# A minibinder against a Streptomyces pyridoxamine 5'-phosphate oxidase family protein

The target, a pyridoxamine 5'-phosphate oxidase family protein from an unclassified Streptomyces: MFQNDAFRPLDRQECLRLLAKVPVGRVVYTRQALPAVLPVNFSLDTDASVLLCTSPGADLLRAVDGVVVAFEADDFDAATRSGWSVVVTGRATVVTDPAEQERLSQAGPLSWMPLRDAVFVRIESEMVTGRELGGALGTR

The starting design, a helical minibinder of 65 residues: MSEDFRKFLAKYLGKSLKSVLIAAKAIGKGDEMKELIKKHEDLDINDKEAMEKFLKEAYDVMFLN

Folding the sequences together gives this model.
């Protein structure tokens, strides 16, 4: 069976608008030569980079700094069998500048789990791809 | 309340207005969001009902044609 063409490809602006609507996505990276997936709260910065936060001791920090990773978010409704998904692929960097740390503590992503001394990671939105199933973007 | 708006609320309720403005700028709605924020200069961010009403207007700015 061929890959079905019912998925509508989304452009960059549609993808960014969708990312702005949802609070959780998943970072996909390589840890010890194996794929790893970690759900995270996230937000977009003004340049459309993806910002996420984690604890200072997280394995994520060592695995992704300076490395190309993927970030995925989606929203599917099982009752209507419709929805969308977006993947951002780009270089991840750990935010170390104290002024940026302070700005992000005030206006950056809000972790639903309490984090003391949160550390922020930025994923550049170098490649943004998305797909829509069942016309999800046309009806609220 | 729509499911889309509930998720938007879950993302931004409890955050500063700067958080919403940053997201709006990322999607090309920065100027419109600045205008909305100016209209709400006396908003009490600790008043949950008032913030939810603001966030509904912000949602409309960001996502309605």
């Amino acid at each position: 069976m061929f890959q079905n063409d019912a998925f509508r490809p989304l452009d960059r602006q549609e993808c960014l608008r969708l990312l702005a609507k949802v609070p959780v996505g998943r970072v996909v990276y390589t840890r010890q030569a194996l794929p790893a997936v970690l759900p995270v709260n996230f937000s977009l910065d003004t340049d459309a980079s993806v910002l996420l936060c984690t604890s200072p001791g997280a394995d994520l920090l060592r695995a992704v700094d300076g490395v190309v990773v993927a970030f995925e978010a989606d929203d599917f409704d099982a009752a209507t069998r419709s929805g969308w998904s977006v993947v951002v692929t780009g270089r991840a960097t750990v935010v170390t500048d104290p002024a940026e740390q302070e700005r992000l503590s005030q206006a950056g992503p809000l972790s639903w789990m309490p984090l003391r001394d949160a550390v922020f990671v930025r994923i550049e939105s170098e490649m943004v791809t998305g797909r829509e199933l069942g016309g999800a973007l046309g009806t609220r | 309340m729509s499911e889309d708006f509930r998720k938007f609320l879950a993302k931004y309720l409890g955050k500063s207005l700067k958080s919403v403005l940053i997201a709006a700028k990322a999607i090309g709605k920065g100027d419109e969001m600045k205008e909305l924020i100016k209209k709400h200069e006396d908003l009490d961010i600790n008043d949950k009902e008032a913030m939810e009403k603001f966030l509904k207007e912000a949602y409309d700015v960001m996502f309605l044609n």

The site centres on a target helix carrying Leu16, Arg17, Ala20 and Lys21, which runs into a loop at Val22 and Pro23. Around it lie the stretch from Phe42 to Thr46, the acidic Asp75, and another helix ending at Ala107. The binder meets this surface mainly with helices 1, 2 and 4.

Every structure and outcome here comes from prediction, and none has been measured. Each variant is built on the best design so far, called the reference, and compared with it.

## Helix 2 and the neighbouring face of helix 1

Variant 1 changes binder tyrosine 12 to lysine, isoleucine 22 to glutamate, isoleucine 27 to glutamine and tyrosine 59 to arginine. Ile22 rests on target Asp45 and Thr46, and Ile27 on Leu16 and Arg17, while the tyrosines graze Ala20 and Lys21, respectively. The variant ranks far lower, with no reliable placement on the target. An acid beside Asp45 and the loss of nonpolar surface are both plausible causes.

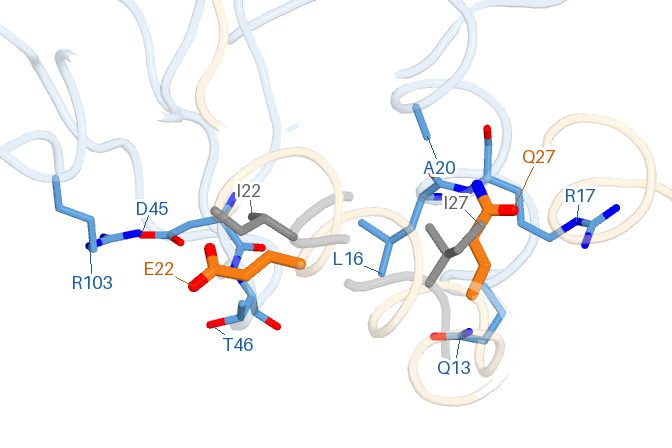
Isoleucine 27 to glutamine and isoleucine 22 to glutamate are overlaid on the reference pose near target Leu16, Arg17, Asp45 and Thr46, with old side chains gray, new ones orange and target residues blue. Here and below, any dashes link polar atoms that lie close in one sampled model; the text follows the consensus of the predictions, so the two can differ.

Variant 2 takes alanine 10 to leucine, serine 16 to tyrosine and isoleucine 22 to asparagine. Ala10 brushes target Trp112, Ser16 skims Gln106 and Ala107, and Ile22 lies against Asp45 and Thr46. It underperforms badly in silico and finds no dependable pose. The larger residues at 10 and 16 may crowd the rim, though no edit can be singled out.

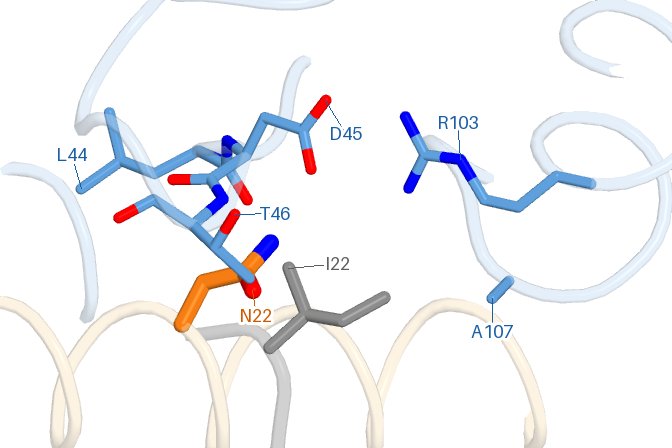
Isoleucine 22 to asparagine, overlaid on the reference pose beside target Asp45 and Thr46.

Variant 3 combines aspartate 4 to asparagine, lysine 11 to arginine, serine 16 to tyrosine and isoleucine 27 to alanine. Asp4 forms salt bridges with target Lys21 and Arg140. Lys11 hydrogen-bonds to the target backbone at Leu19 and Val22 and lies along Val22, Pro23 and Ser43; Ser16 and Ile27 sit as before. The combination ranks far below the reference, and its docking is uncertain. Losing charge pairing and nonpolar packing together could contribute.

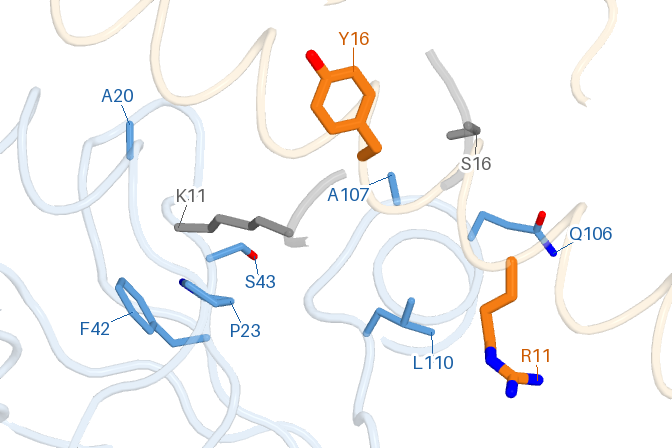
Lysine 11 to arginine and serine 16 to tyrosine, overlaid on the reference pose near target Pro23, Ser43, Gln106 and Ala107.

Variant 4 has one edit, tyrosine 12 to isoleucine, where the ring only grazes target Ala20. It ranks far lower, and no convincing complex emerges. So slight a contact does not explain this; perhaps the ring supports the binder's own fold at the end of helix 1.

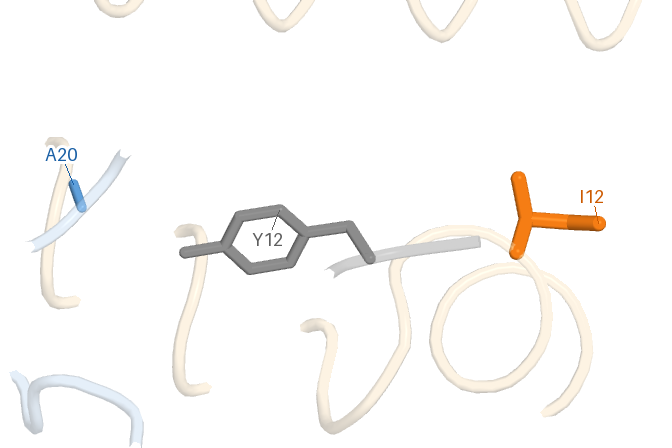
Tyrosine 12 to isoleucine, overlaid on the reference pose beside target Ala20.

Variant 5 changes aspartate 4 to glutamate, lysine 11 to arginine and phenylalanine 63 to tyrosine. Asp4 and Lys11 make the polar contacts just described, while Phe63 covers target Arg17, Ala20 and Lys21. In silico it underperforms by a wide margin, with no trustworthy pose. Each edit keeps the chemical class but adds size, which suggests a close fit at one or more of these positions.

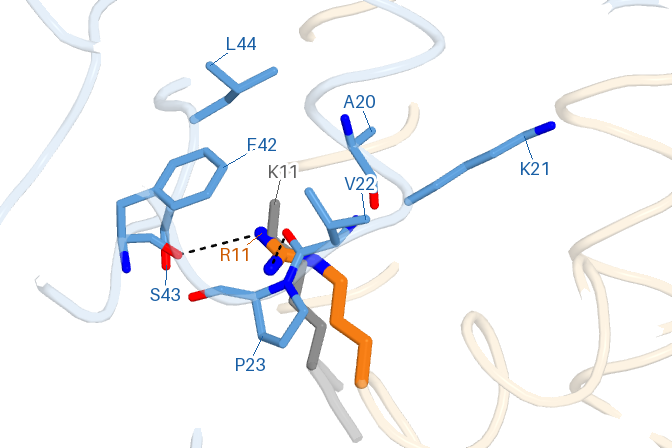
Lysine 11 to arginine, with target Val22, Pro23, Phe42 and Ser43.

Variant 6 brings serine 19 to alanine, isoleucine 22 to aspartate, histidine 40 to tyrosine and isoleucine 45 to valine. Ser19 touches target Ala107 and Ile22 touches Asp45 and Thr46; the other two are loop residues without lasting target contact. The ranking is much lower, and the binder cannot be placed reliably. Repulsion between the new aspartate and target Asp45 is one candidate.

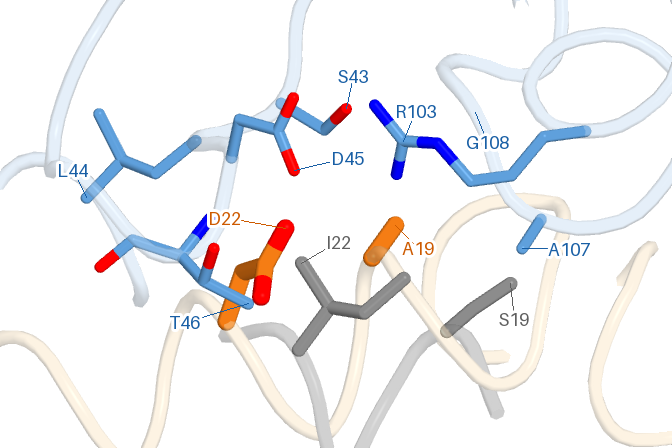
Isoleucine 22 to aspartate and serine 19 to alanine, overlaid on the reference pose near target Asp45, Thr46 and Ala107.

Variant 7 edits helix 1: lysine 7 to glutamine, phenylalanine 8 to tryptophan, alanine 10 to tyrosine and lysine 11 to tyrosine. Lys7 pairs with target Asp75, Phe8 brushes Ala20 and Lys21, Ala10 brushes Trp112, and Lys11 bonds to the target backbone. It underperforms heavily in silico, leaving the pose unresolved. The added rings may not fit, and tyrosine is unlikely to reproduce the hydrogen bonds of a lysine ammonium group.

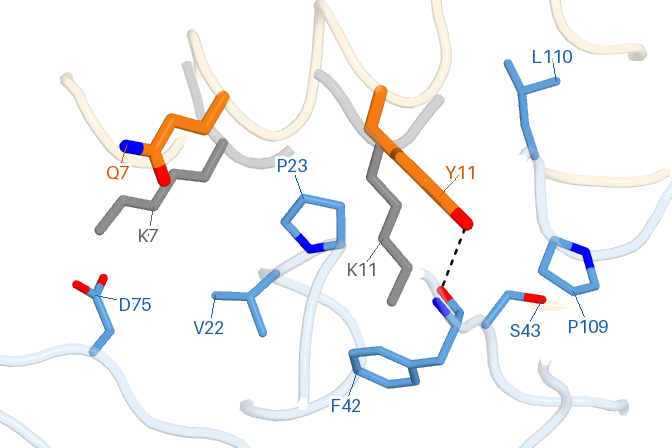
Lysine 11 to tyrosine and lysine 7 to glutamine, with target Val22, Pro23, Ser43 and Asp75.

Variant 8 takes lysine 7 to asparagine, alanine 10 to isoleucine, isoleucine 22 to tyrosine and lysine 25 to asparagine. The first two face target Asp75 and Trp112, while Ile22 and Lys25 share Thr46. This set ranks far lower and yields no credible docking. Extra bulk at 10 or 22, or less stable helices, could be responsible.

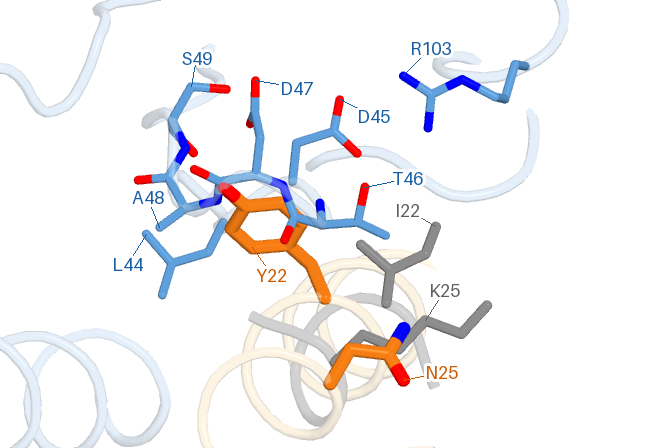
Isoleucine 22 to tyrosine and lysine 25 to asparagine, overlaid on the reference pose along target Leu44 to Ser49.

Variant 9 changes serine 16 to glutamine, serine 19 to valine and isoleucine 22 to asparagine. Both serines lie by target Ala107, and Ile22 by Asp45 and Thr46. The reference far outperforms it in silico, and its placement is uncertain. Branched valine may suit the helix poorly so near Ala107, but its effect is not isolated.

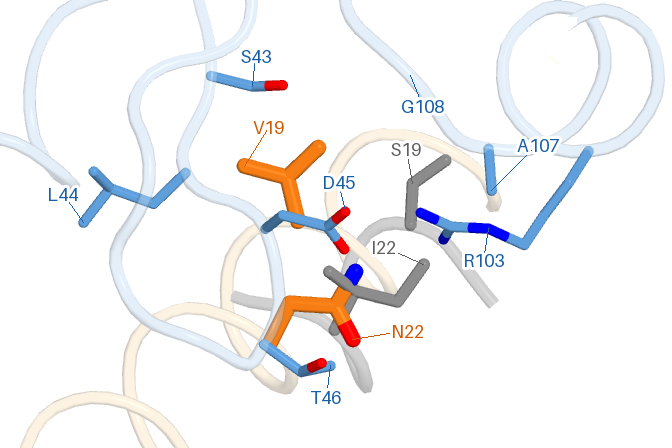
Isoleucine 22 to asparagine and serine 19 to valine, with target Asp45, Thr46 and Ala107.

Variant 10 combines phenylalanine 8 to glutamine, isoleucine 22 to serine, lysine 25 to threonine and phenylalanine 63 to methionine. Both rings face target Ala20 and Lys21, Phe8 only lightly, and the other two residues meet Thr46. It ranks much lower, without a settled pose. Removing both rings plausibly weakens packing within the binder as well as against the target helix.

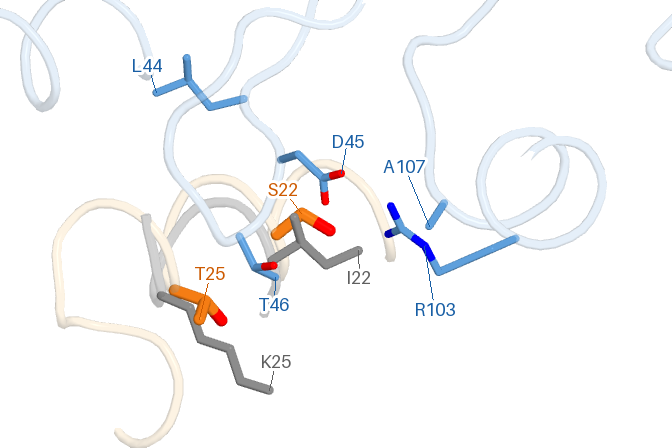
Isoleucine 22 to serine and lysine 25 to threonine, with target Leu44, Asp45 and Thr46.

## The charged rim

Variant 11 changes only lysine 29 to alanine, at a helix 3 position that just reaches target Arg17. It underperforms sharply in silico, and no reliable complex is predicted. The contacts offer no clear explanation. The starting design is still the reference.

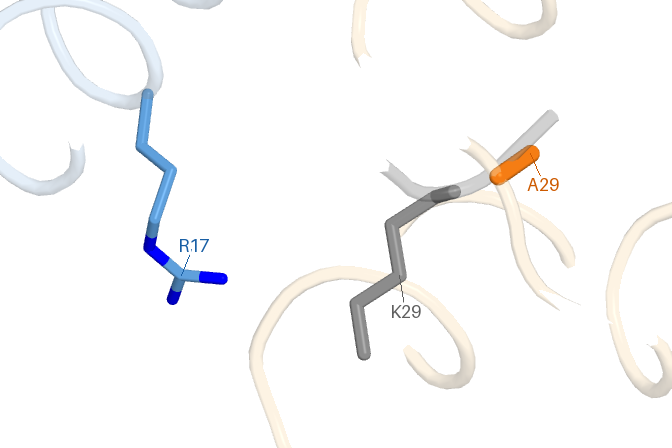
Lysine 29 to alanine, overlaid on the reference pose beside target Arg17.

Variant 12 changes only lysine 18 to glutamate, at a helix 2 position with no persistent target contact. It ranks higher and becomes the reference. Glu18 merely grazes target Ala107, so packing explains little. Target Arg103 is nearby, and reversing the charge probably suits that neighbourhood.

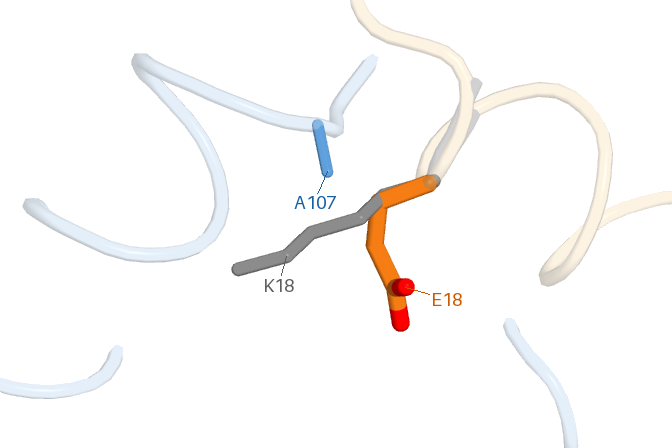
Lysine 18 to glutamate, beside target Ala107.

## Helix 1, its following loop and the target backbone

Variant 13 makes the edit lysine 11 to arginine alone. The lysine bonds to the backbone of target Leu19 and Val22 and lies against Val22, Pro23 and Ser43. The variant ranks far lower. Arginine keeps those bonds and adds others to the backbone of Ala20 and Phe42, and binder Ser19 gains one to Ala107. However, the Ser43 packing goes, as does that of binder Lys7 against Asp75. The broad guanidinium group probably shifts how helix 1 sits, at a cost the extra hydrogen bonds do not repay.

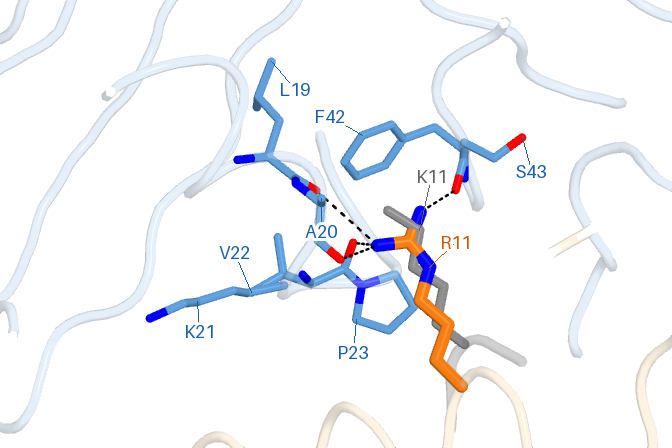
Lysine 11 to arginine, among target Leu19 to Pro23, Phe42 and Ser43.

Variant 14 brings glutamate 3 to arginine, lysine 7 to leucine, lysine 15 to arginine and isoleucine 22 to asparagine. Glu3 has no steady partner, Lys7 pairs with target Asp75, and Ile22 rests on Asp45 and Thr46. Lys15 bonds to the backbone of target Gln106 and Gly108 and touches Ala107 and Leu110. The variant outperforms the reference in silico, and all four edits carry forward.

Arg3 takes over the salt bridge to target Asp75, despite lying near Arg140, and Leu7 settles against Pro23. Arg15 extends its backbone bonding to target Leu104 and Ser105, while Asn22 keeps the isoleucine's partners. Binder Asp4 also regains its pairing with Arg140, and Ser16 makes a main-chain bond with Gln106. The gain may come from giving the target's acid and proline each a suitable partner, or from arginine meeting the free carbonyls at a helix end. Evidently Asn22 is tolerable in this company.

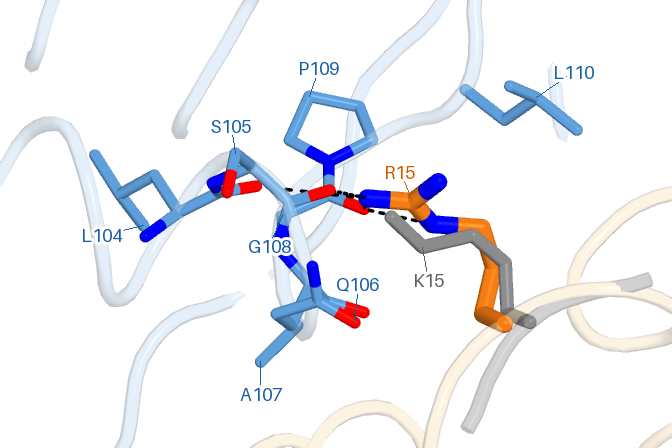
Lysine 15 to arginine, alongside target Leu104 to Leu110.

Variant 15 changes phenylalanine 8 to tyrosine, at a residue whose main chain now bonds to that of target Lys21. It ranks far below the new reference. The binder adopts a different pose, in which Tyr8 has no lasting target contact. The ring may occupy a tight nonpolar space that cannot accommodate a hydroxyl.

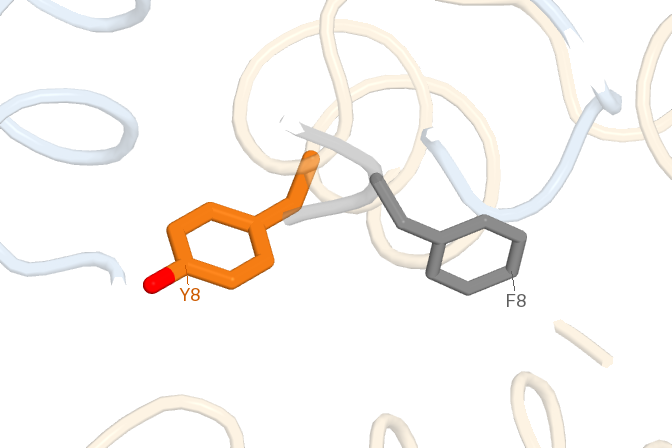
Phenylalanine 8 to tyrosine, with the old binder overlaid on the new pose and no target residue near enough to draw.

Variant 16 takes lysine 11 to serine, arginine 15 to lysine, glutamate 18 to aspartate and phenylalanine 63 to lysine. Lys11 and Arg15 bond to the target backbone, Glu18 now forms a salt bridge with target Arg103, and Phe63 covers Arg17, Ala20 and Lys21. It underperforms severely in silico and has no dependable pose. Serine is probably too short to replace Lys11, and Lys63 would bring positive charge to an already basic patch.

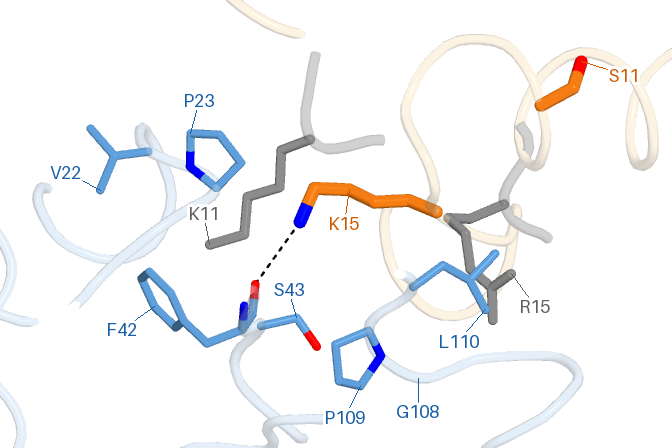
Arginine 15 to lysine and lysine 11 to serine, with target Val22, Pro23, Gly108 and Leu110.

## Around target Ala107 and Leu110

Variant 17 changes leucine 13 to glutamine, serine 19 to alanine and methionine 33 to leucine. Only Ser19 steadily touches the target, at Ala107. The variant ranks higher and takes over as the reference. Ala19 keeps that contact, and Gln13 and Leu33 stay off the interface. Hydrogen bonds to the target backbone are actually lost, from Tyr12 to Ala20 and from Arg15 to Leu104 and Ser105, so the contacts do not explain the gain. Alanine may steady helix 2 and match its nonpolar partner, or the other edits may help the fold.

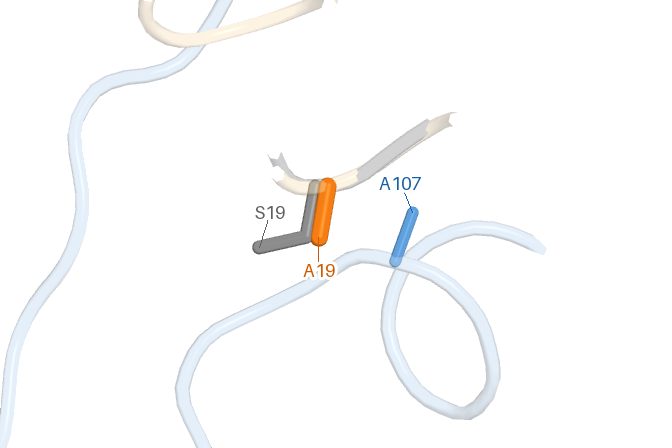
Serine 19 to alanine, beside target Ala107.

Variant 18 combines phenylalanine 8 to tryptophan, arginine 15 to isoleucine and lysine 25 to arginine. Phe8 has its main-chain bond to target Lys21, Arg15 bonds to Gly108 and lies on Leu110, and Lys25 touches Thr46. The result ranks far lower. Ile15 still meets Leu110 but loses the hydrogen bond, Trp8 only brushes Ala20 and Lys21, and Arg25 stays on Thr46. Binder Asn22 trades packing against Thr46 for a hydrogen bond, while Asp4 and Tyr59 lose their packing against Lys21. A bulkier ring disturbing that patch and a missing donor at 15 could both contribute.

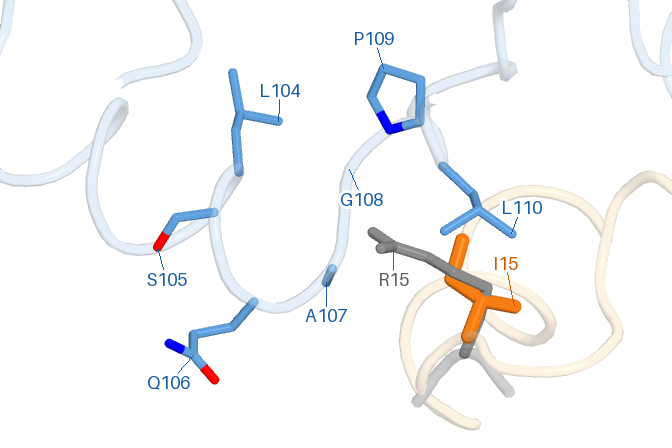
Arginine 15 to isoleucine, alongside target Leu104 to Leu110.

## The interface as a whole

The best design is variant 17, which ranks far higher than the start and carries the edits of variants 12, 14 and 17.

Its sequence: MSRDFRLFLAKYQGRSLEAVLNAAKAIGKGDELKELIKKHEDLDINDKEAMEKFLKEAYDVMFLN

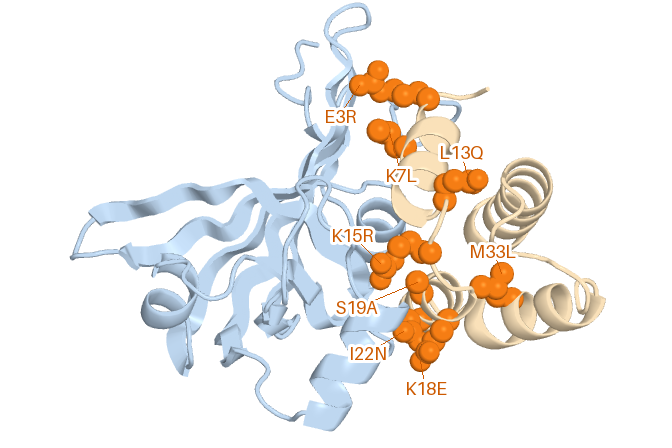
The whole final complex, with the target pale blue, the binder pale orange and side chains that differ from the start as orange spheres.

In this confidently modelled interface, the predictions favor long, positively charged donors reaching the target's backbone. Binder Lys11 serves target Leu19 and Val22, and even arginine is a poor substitute there. Arg15 serves Gly108 and rests on Leu110, with Ser16 bonding to Gln106 beside it.

They also favor nonpolar cover for the central target helix and its surroundings: binder Ile27 on Leu16 and Arg17, Phe63 across Arg17, Ala20 and Lys21, Tyr59 on Lys21, and Leu7 on Pro23. Small side chains suit the close approaches, with Ala19 against target Ala107 and Ala26 against Leu44 and Ala48. At the rim, the preferred charges complement the target's, with Arg3 for Asp75, Asp4 for Lys21 and Glu18 near Arg103, although that last salt bridge is absent from the final model. Among the retained edits, only Glu18 shows its benefit in isolation.

The clearest things to avoid, on these predictions, are arginine at 11, tyrosine at 8, isoleucine at 12 and alanine at 29, each very costly alone. Acids at 22 and larger residues at 10 or 16 are also suspect, though they appear only alongside other edits. The predictions favor keeping binder Phe8, Tyr12 and Lys29, however little their side chains seem to touch the target.